# Mutational analysis of a minibinder against a cation uptake regulator

The target is a cation uptake regulator from Neisseriaceae.

Target sequence: MKTNFKQKIIEQARREDLQVTALREQVLDIVLQQSGVIKAYNVLSQMQQQSEGVLAPPTAYRALDFWADQGVLHKVAAVNGYILCSHAQHECNDHCHDHEEAEAHHSAFILVCTECGAADEQTLSHEWAALRAGVAESGFALKEEHVVLTGICKKCQK

Starting binder sequence: GDGDYEKFILIFFAENGKIYADMIQLNEDGTELDRYRVDYEEAIYLVKLYIKIAEYKGDKDIVKIEFKKSNDEKDNILLEELQKDVDLLLQ

A model of the two together, with the target as the first chain:
């Protein structure tokens, strides 16, 4: 159970003066139990099972986008879905708040398998630094904090 | 309105041999409020869900389903086959 993780995420959002509604908390509970690519309709389906009424579909999409904006999820257009950020899954001791290096350790690459839809975050710090430096030498300031790469995973190469 | 005027358009299209849809939420004045791109599995789930919402609210016009053809004949064939399947769900 990831209850301690959930509380830290909620506390961080509240420190930023953001409102964590009951629906946003419900979605957080659901996504923290997922692995692989998270589809909004699956989240909506689970929310619906927990509700007495019928939920409008944008309810799930808006909450997922909220958590993506907070860095809990990566929104991955290539698979029309979300990936739980590995940084949000790791329980950092008291050091995550104080580390600028933690921001440098954020994933630079998201690998998506086009065959099975599996997604994985790769922390390739040397390669990311080289990309940023090379682009900067041409006079372009790279603002993107991640790059999505598509391919075929080891499992699907068989 | 606040929750009672929920009208939606679900626009199906085919692109490069794959089915997608745009789910559009409308304002009360009919203008676009939000738009979400969904893949085939999501779109079919949404059709079934909107049927249930229409029954629950007693408003069969709560969602309008559209099919947008393109210049690609193979994609248009896929879209026509999808339209037949969706029409069966709406019965």
């Amino acid at each position: 159970m990831k209850t301690n993780f959930k509380q830290k995420i909620i506390e961080q959002a509240r420190r930023e003066d953001l409102q964590v509604t009951a629906l946003r908390e419900q979605v957080l509970d659901i996504v923290l139990q997922q692995s692989g690519v998270i589809k909004a309709y699956n989240v909506l389906s689970q929310m619906q099972q927990q509700s007495e009424g019928v939920l409008a579909p944008p309810t799930a999409y808006r909450a997922l986008d909220f958590w993506a904006d907070q860095g809990v999820l990566h929104k991955v257009a290539a698979v029309n879905g979300y990936i739980l950020c590995s940084h949000a899954q790791h329980e950092c001791n008291d050091h995550c708040h104080d580390h600028e290096e933690a921001e440098a350790h954020h994933s630079a690459f998201i690998l998506v398998c086009t065959e099975c839809g599996a997604a994985d975050e790769q922390t390739l710090s040397h390669e990311w630094a080289a990309l940023r430096a090379g682009v900067a030498e041409s006079g372009f300031a790279l603002k993107e904090e991640h790059v999505v790469l598509t391919g075929i995973c080891k499992k699907c190469q068989k | 309105g606040d929750g009672d005027y929920e009208k939606f358009i679900l626009i199906f299209f085919a692109e490069n041999g794959k089915i997608y849809a745009d789910m559009i939420q409308l304002n009360e004045d009919g203008t676009e409020l939000d738009r979400y791109r969904v893949d085939y599995e999501e779109a079919i789930y949404l059709v079934k869900l909107y049927i249930k919402i229409a029954e629950y609210k007693g408003d069969k016009d709560i969602v309008k389903i559209e099919f947008k053809k393109s210049n690609d004949e193979k994609d248009n064939i896929l879209l026509e086959e999808l339209q037949k399947d969706v029409d069966l769900l709406l019965q």

All structures and mutation effects described here come from computation, and none is measured by experiment.

(1) The first candidate combines the binder mutations M23F, Q25E, Y56K and I62S, and is predicted to have lower affinity than the starting design. Originally, binder M23 lies against target P57, P58 and Y61, while Q25, also on the second strand, touches target P58 and hydrogen-bonds to R62. Binder Y56, on the first helix, meets target V54, and the loop residue I62 has no lasting contact. The mutant cannot be placed reliably on the target, so the responsible mutation is unknown. The starting design remains the current lead.

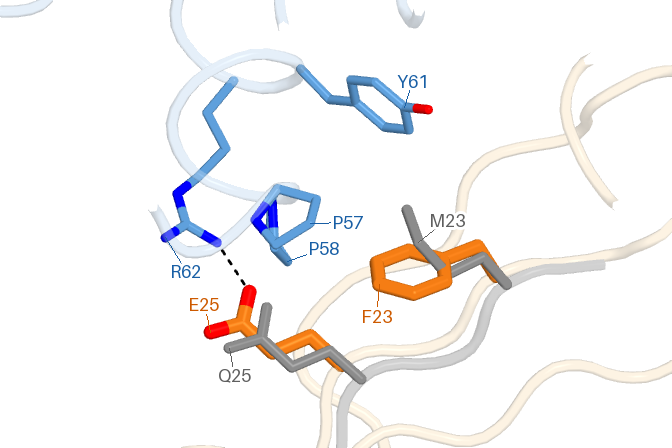
M23F and Q25E near target P57, P58, Y61 and R62, with old side chains in gray, new ones in orange and target residues in blue. Dashes in these pictures mark polar contacts in a single prediction; a bond that most other predictions lack is treated as absent in the text.

(2) After Y20Q and E42M, the modelled interface is plausibly about as stable as before. On the binder's first helix, E42 rests on target Y41 and hydrogen-bonds to Y61. Methionine exchanges that bond for broader packing against target A40, Y41, L44 and Y61. The binder also shifts: its Y36 gains a hydrogen bond to target R62, its E41 trades a hydrogen bond to target Y41 for a salt bridge with K39, and its M23 and L49 lose some packing. Binder position 20 has no persistent contact in either form. Gains and losses appear to cancel, and neither mutation is kept.

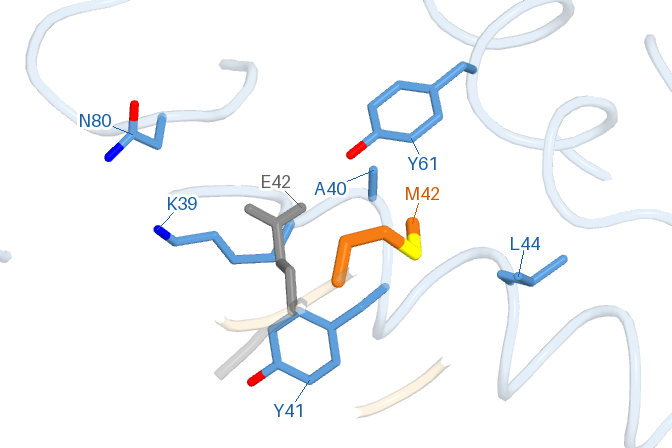
E42M among target K39, A40, Y41, L44, Y61 and N80.

(3) Relative to the current lead, V38K is predicted to bind worse. Binder V38, on the third strand, sits against the ring of target Y61, and the lysine variant yields no dependable model of the complex. A long, positively charged side chain may be hard to accommodate there, and valine is retained.

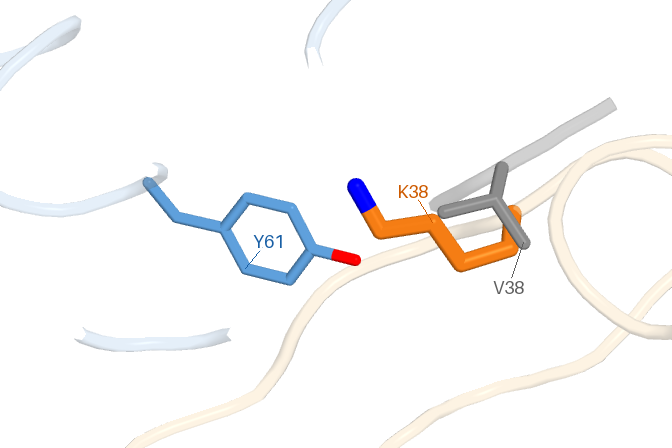
V38K beside target Y61.

(4) The predicted effect of L49H is that binding gets stronger. Leucine at this site on the binder's first helix contacts target L44 and P57. Histidine preserves both, reaches target Q48 and forms a hydrogen bond to the backbone of target L55. The gain probably arises because the imidazole ring can both pack and satisfy a polar backbone group, whereas leucine can only pack. This candidate becomes the current lead.

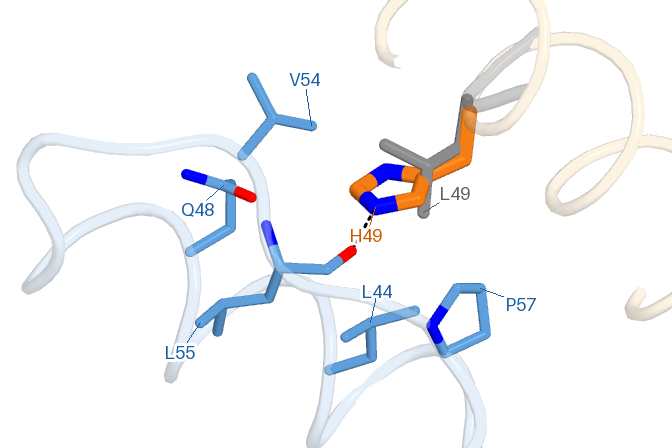
L49H with target L44, Q48, V54, L55 and P57.

(5) N27D, D34E, R37K and I51L, placed together in the current lead, seem unfavorable to predicted binding. Only D34, on the binder's third strand, engages the target consistently, and glutamate keeps its salt bridge with target R62 while adding packing. Binder F8 moves from target P58 to P57. These small differences do not explain the decline, and the set is discarded.

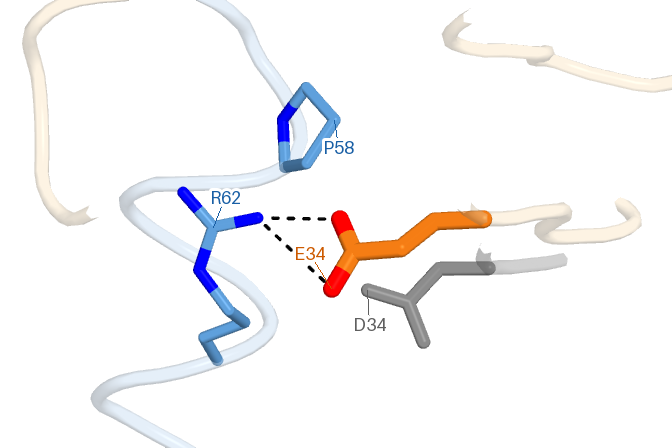
D34E near target P58 and R62.

(6) In the modelled complex, Y36M is a strongly affinity-reducing change. Binder Y36, on the third strand, spans target P58 and Y61 in the current lead, but methionine reaches only Y61. The salt bridge between binder D34 and target R62 also disappears. A broad aromatic ring seems to cover this part of the target helix, and perhaps supports the neighboring charge pair, in a way a slender chain cannot. Tyrosine stays.

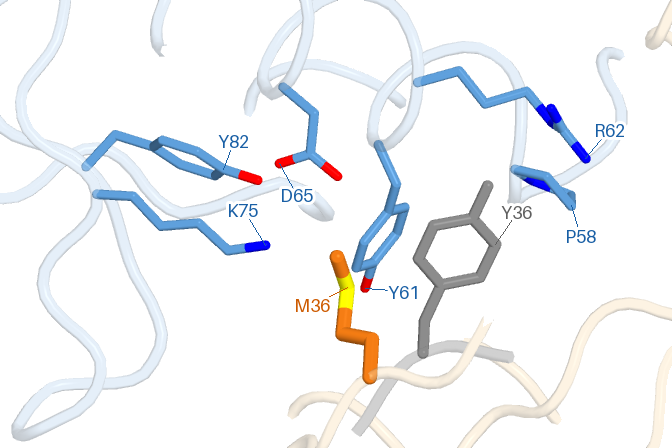
Y36M with nearby target residues, including P58, Y61, R62 and D65.

(7) The interface after D39T and Y50Q is predicted to be far less stable. In the current lead, the binder's loop residue D39 forms a salt bridge with target K39 and touches N80, while Y50 on its first helix lies against target P57. No trustworthy bound arrangement emerges for the mutant. Losing either the charge or the aromatic surface could account for this, and both mutations are dropped.

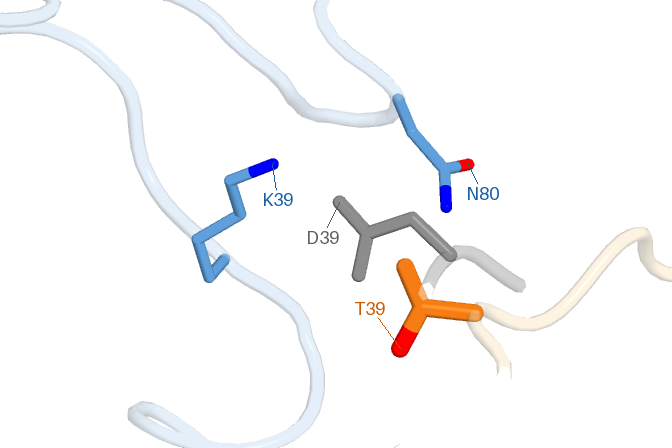
D39T beside target K39 and N80.

(8) Compared with the current lead, the candidate carrying M23F, Q25L, Y45F and H49R is expected to bind much worse. Its position on the target is uncertain, so only the earlier contacts are known. Leucine cannot reproduce the hydrogen bond from binder Q25 to target R62, and arginine replaces the histidine that bonds to the target backbone. Binder Y45, which covers target Y41, L44 and S45 from the first helix, loses its hydroxyl. M23F also appears in candidate 1, but neither candidate isolates it. None of these mutations is adopted.

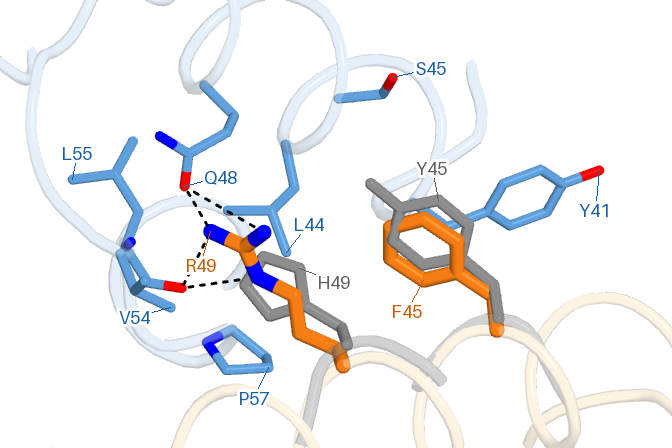
H49R and Y45F with target Y41, L44, S45, Q48, L55 and P57.

(9) The likely effect of H49Q, as modelled, is weaker binding. Glutamine retains the hydrogen bond to the backbone of target L55 and the contact with P57, and it hydrogen-bonds to Q48. However, histidine's packing against target L44 and Q48 is lost. Binder Y36 also leaves target P58, while binder F8 gains target A56. Hydrogen bonding alone therefore seems not to replace the ring, and histidine is kept.

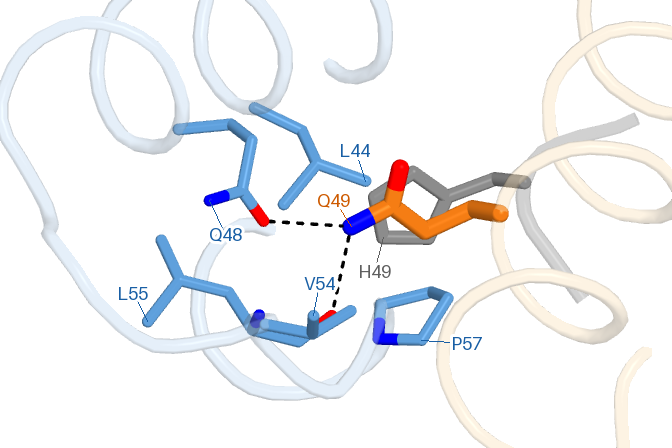
H49Q among target L44, Q48, V54, L55 and P57.

(10) Introducing F8Y and D39E into the current lead appears highly unfavorable to computed binding. On the binder's first strand, either ring at position 8 contacts target P58. Glutamate at binder position 39 still touches target N80 but lacks the salt bridge with K39, and binder M23 and Y36 both lose target P58. The charge pair may depend on aspartate's shorter reach, although the new hydroxyl at position 8 could also disturb the packing. The pair is not carried forward.

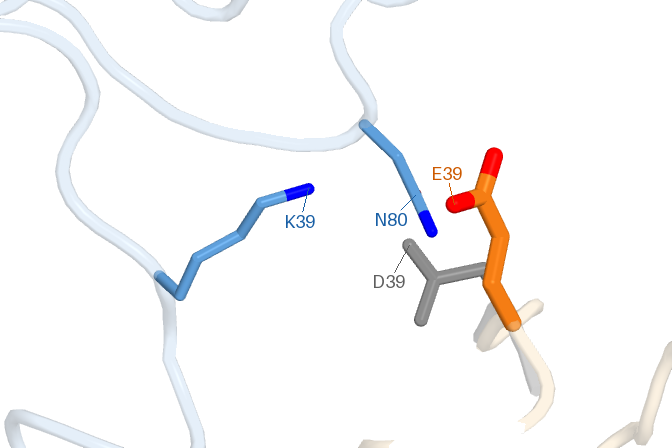
D39E near target K39 and N80.

(11) Together, D34W, D39H, E42F and K52V are predicted to reduce affinity sharply. They remove the binder's acidic groups that pair with target R62 and K39, along with E42, which in the current lead hydrogen-bonds to target Y61 and N80. Binder K52 only grazes target V54. The mutant complex cannot be modelled with confidence, possibly because rings replace so much of the polar interface at once. The current lead is unchanged.

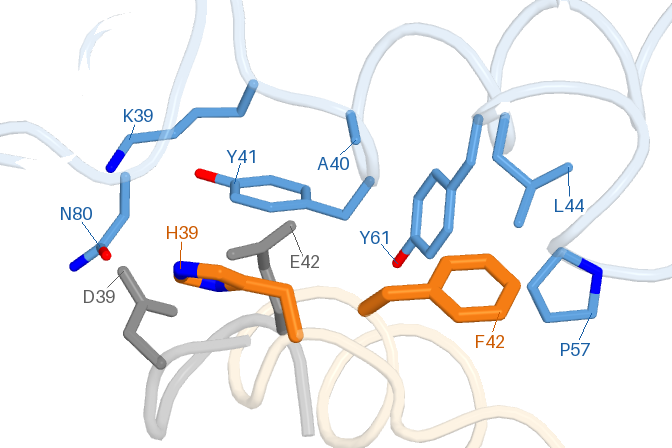
E42F and D39H with target K39, Y41, L44, Y61 and N80.

(12) With E41M, the computed interface is much less stable. Binder E41, on the first helix, both hydrogen-bonds to target Y41 and lies against it, and the mutant has no well-defined binding position. Methionine is similar in length but lacks the carboxylate, so this single mutation suggests that the hydrogen bond or the negative charge is important. Glutamate is retained.

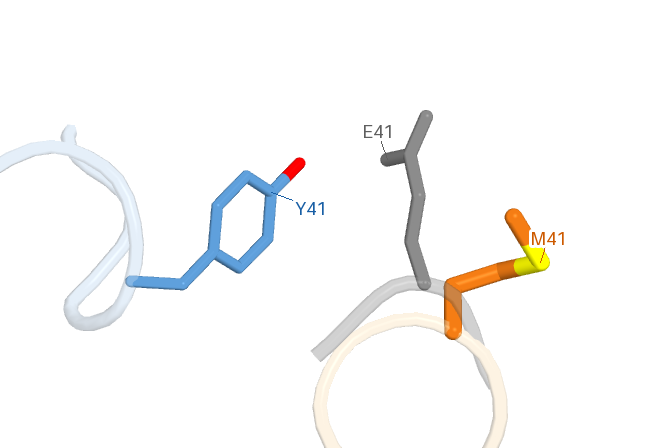
E41M beside target Y41.

(13) Relative to the current lead, E41W with Y56V is predicted to bind far worse. The carboxylate that bonds to target Y41 is again removed, and further along the binder helix a small side chain replaces the tyrosine resting on target V54. The new contacts cannot be established. Given candidate 12, losing binder E41 may be sufficient, which leaves the effect of Y56V unresolved. Neither is kept.

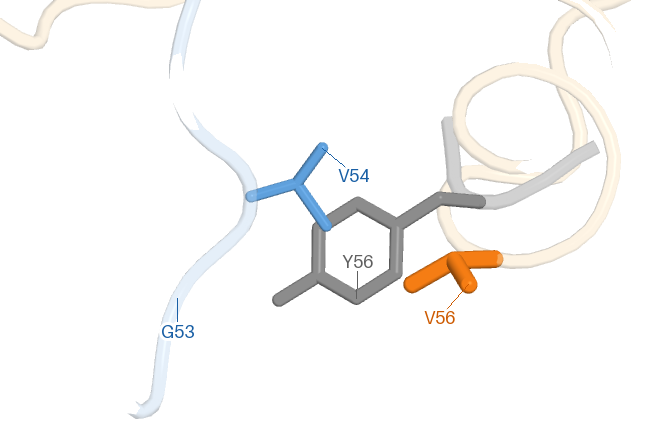
Y56V near target G53 and V54.

(14) The expected effect of Y5F and Q25E is that binding strengthens. Glutamate at binder position 25 stays against target P58 and turns glutamine's hydrogen bond with target R62 into a salt bridge. In a binder loop, F5 brushes target V54, where tyrosine had no stable contact. Better charge pairing is the more evident explanation, but the mutations are not tested separately. Q25E also occurs in candidate 1, where its companions may have masked a benefit. Both mutations join L49H in the current lead.

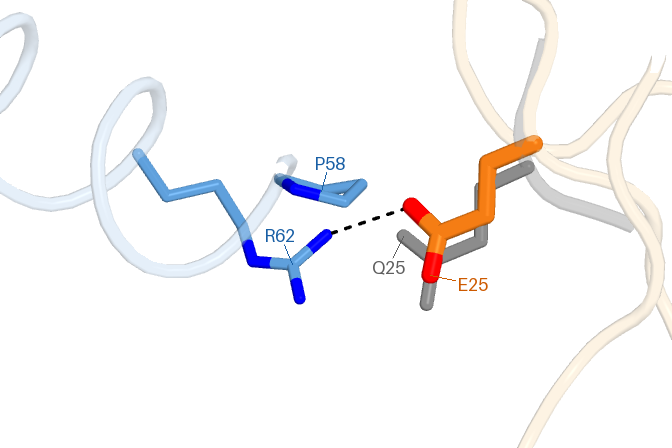
Q25E with target P58 and R62.

(15) Y36W, V38Q, E42G and E66L, when placed in the current lead, seem favorable to predicted binding. Tryptophan keeps tyrosine's contacts with target P58 and Y61, extends over R62 and hydrogen-bonds to D65. Binder Q38 maintains packing against target Y61 and adds a hydrogen bond to it. Glycine gives up the bonds from binder E42 to target Y61 and N80 and scarcely reaches Y41, while position 66, on the binder's fourth strand, stays out of steady contact. Binder I53 gains target P57, whereas binder M23 and D39 lose target P58 and N80, respectively. The larger ring and the replacement bond to Y61 plausibly outweigh the losses, though no single mutation can be credited. All four enter the current lead.

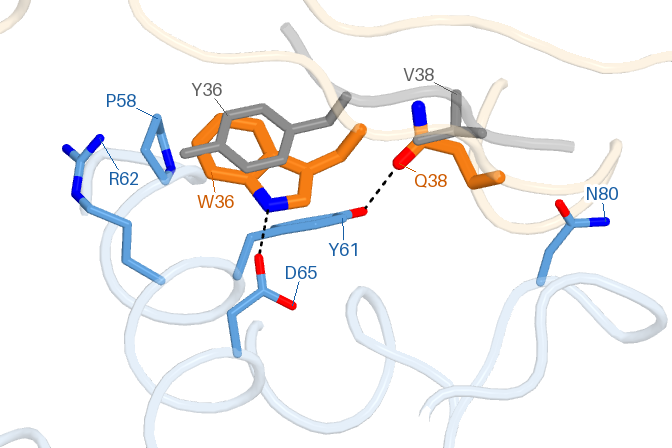
Y36W and V38Q with target P58, Y61, R62, D65 and N80.

(16) The K18Y and D39M variant shows a large drop in predicted affinity. At binder position 39, methionine contacts target N80 through packing and a backbone hydrogen bond but cannot form the salt bridge with K39. On the binder's second strand, Y18 loses lysine's marginal contact with target T114. Binder E25 and I53 also part from target P58 and P57, respectively. Binder E41 now pairs with target K39, but this apparently does not compensate, and the mutations are rejected.

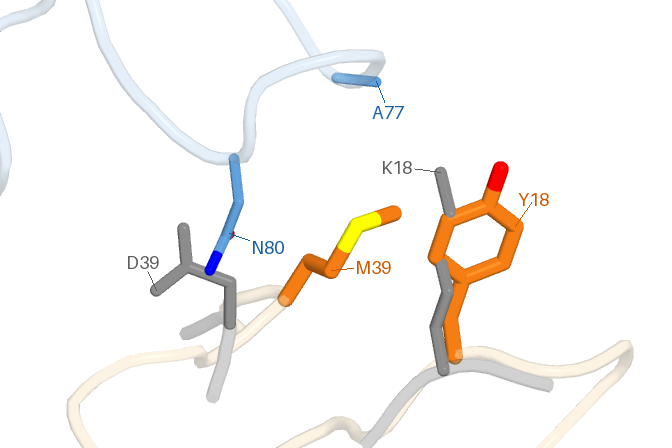
D39M and K18Y near target A77 and N80, with the old binder superimposed on the new pose.

(17) After D4L, Y20L, E25W and Y45L, the modelled interface is plausibly less stable. Leucine at binder position 45 keeps target Y41 but no longer reaches L44 or S45, and at position 20 it makes only slight contact with target N80. Tryptophan rests on target R62, which loses its salt bridges with binder E25 and D34, and D34 now lies near the like charge of target D65. Binder F5 loses target L55, while binder position 4 remains peripheral. Reduced aromatic coverage and poorer charge pairing may both contribute. The current lead stands.

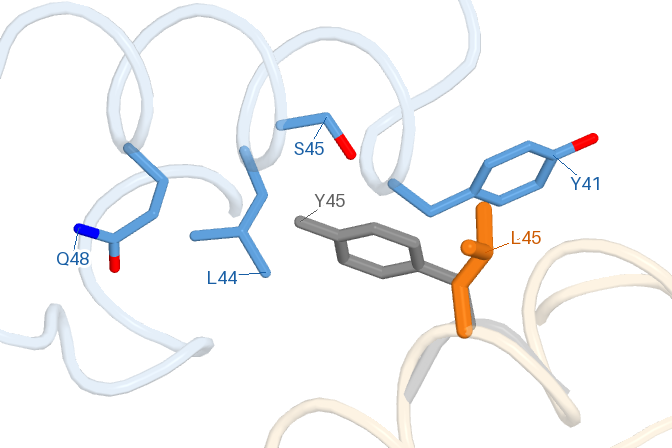
Y45L with target Y41, L44, S45 and Q48.

(18) Against the current lead, L46T is computed to bind less well. Both side chains contact target P57 from the binder's first helix. With threonine, binder F5 and I53 lose target L55 and P57, while binder M23 and D39 regain target P58 and N80. This exchange does not clearly explain the result, although a smaller, more polar residue may suit the nonpolar proline ring less well. Leucine is kept.

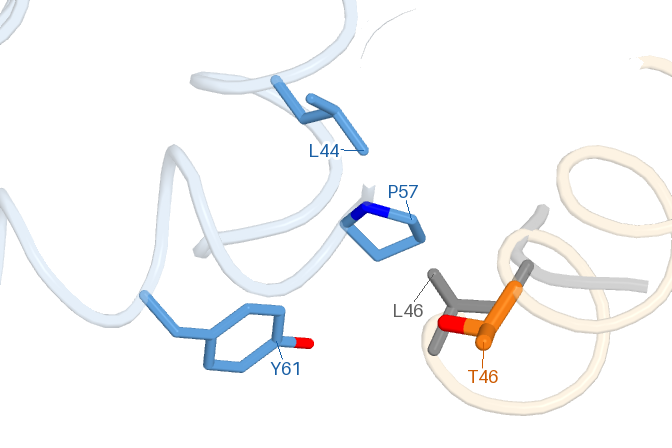
L46T near target L44, P57 and Y61.

The best design overall is candidate 15, which carries Y5F, Q25E, Y36W, V38Q, E42G, L49H and E66L. It is predicted to bind far better than the starting design, and its interface is modelled with confidence.

Final binder sequence: GDGDFEKFILIFFAENGKIYADMIELNEDGTELDRWRQDYEGAIYLVKHYIKIAEYKGDKDIVKILFKKSNDEKDNILLEELQKDVDLLLQ

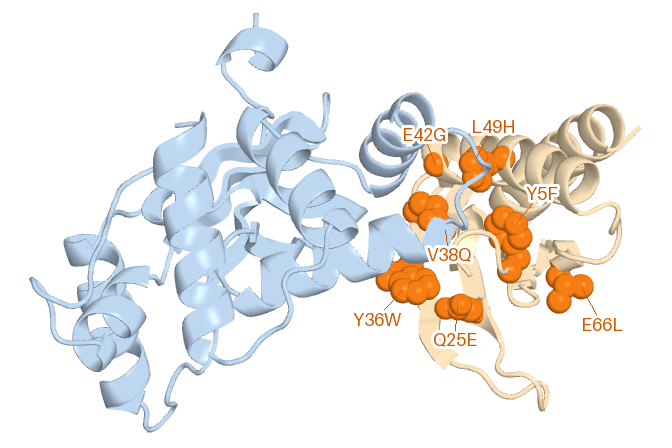
The final complex, with the target in pale blue, the binder in pale orange and side chains that differ from the start as orange spheres.

The predictions favor a binder that covers target P57, P58 and Y61 with nonpolar and aromatic side chains, here F8, M23, W36, L46, Y50 and I53. Binder position 36 does best with a large ring, and tryptophan there also reaches target D65. Histidine at binder position 49 is the one improvement shown in isolation, and it combines packing with a hydrogen bond to the backbone of target L55. Aromatic residues extend this surface, with binder Y45 over target Y41, L44 and S45, and binder F5 and Y56 at target V54.

Around that surface, the predictions favor well-placed acidic residues: binder E25 and D34 facing target R62, binder D39 facing target K39, and binder E41 bonded to target Y41. Every candidate that replaces D39 fares much worse, even with glutamate, although each also carries other mutations. Binder position 42 is more tolerant, and neutral glutamine at position 38 can supply the hydrogen bond to target Y61. The changes to avoid are removing those acidic anchors, placing lysine at binder position 38 or threonine at 46, and replacing the rings at 36, 49 and possibly 45 with non-aromatic side chains.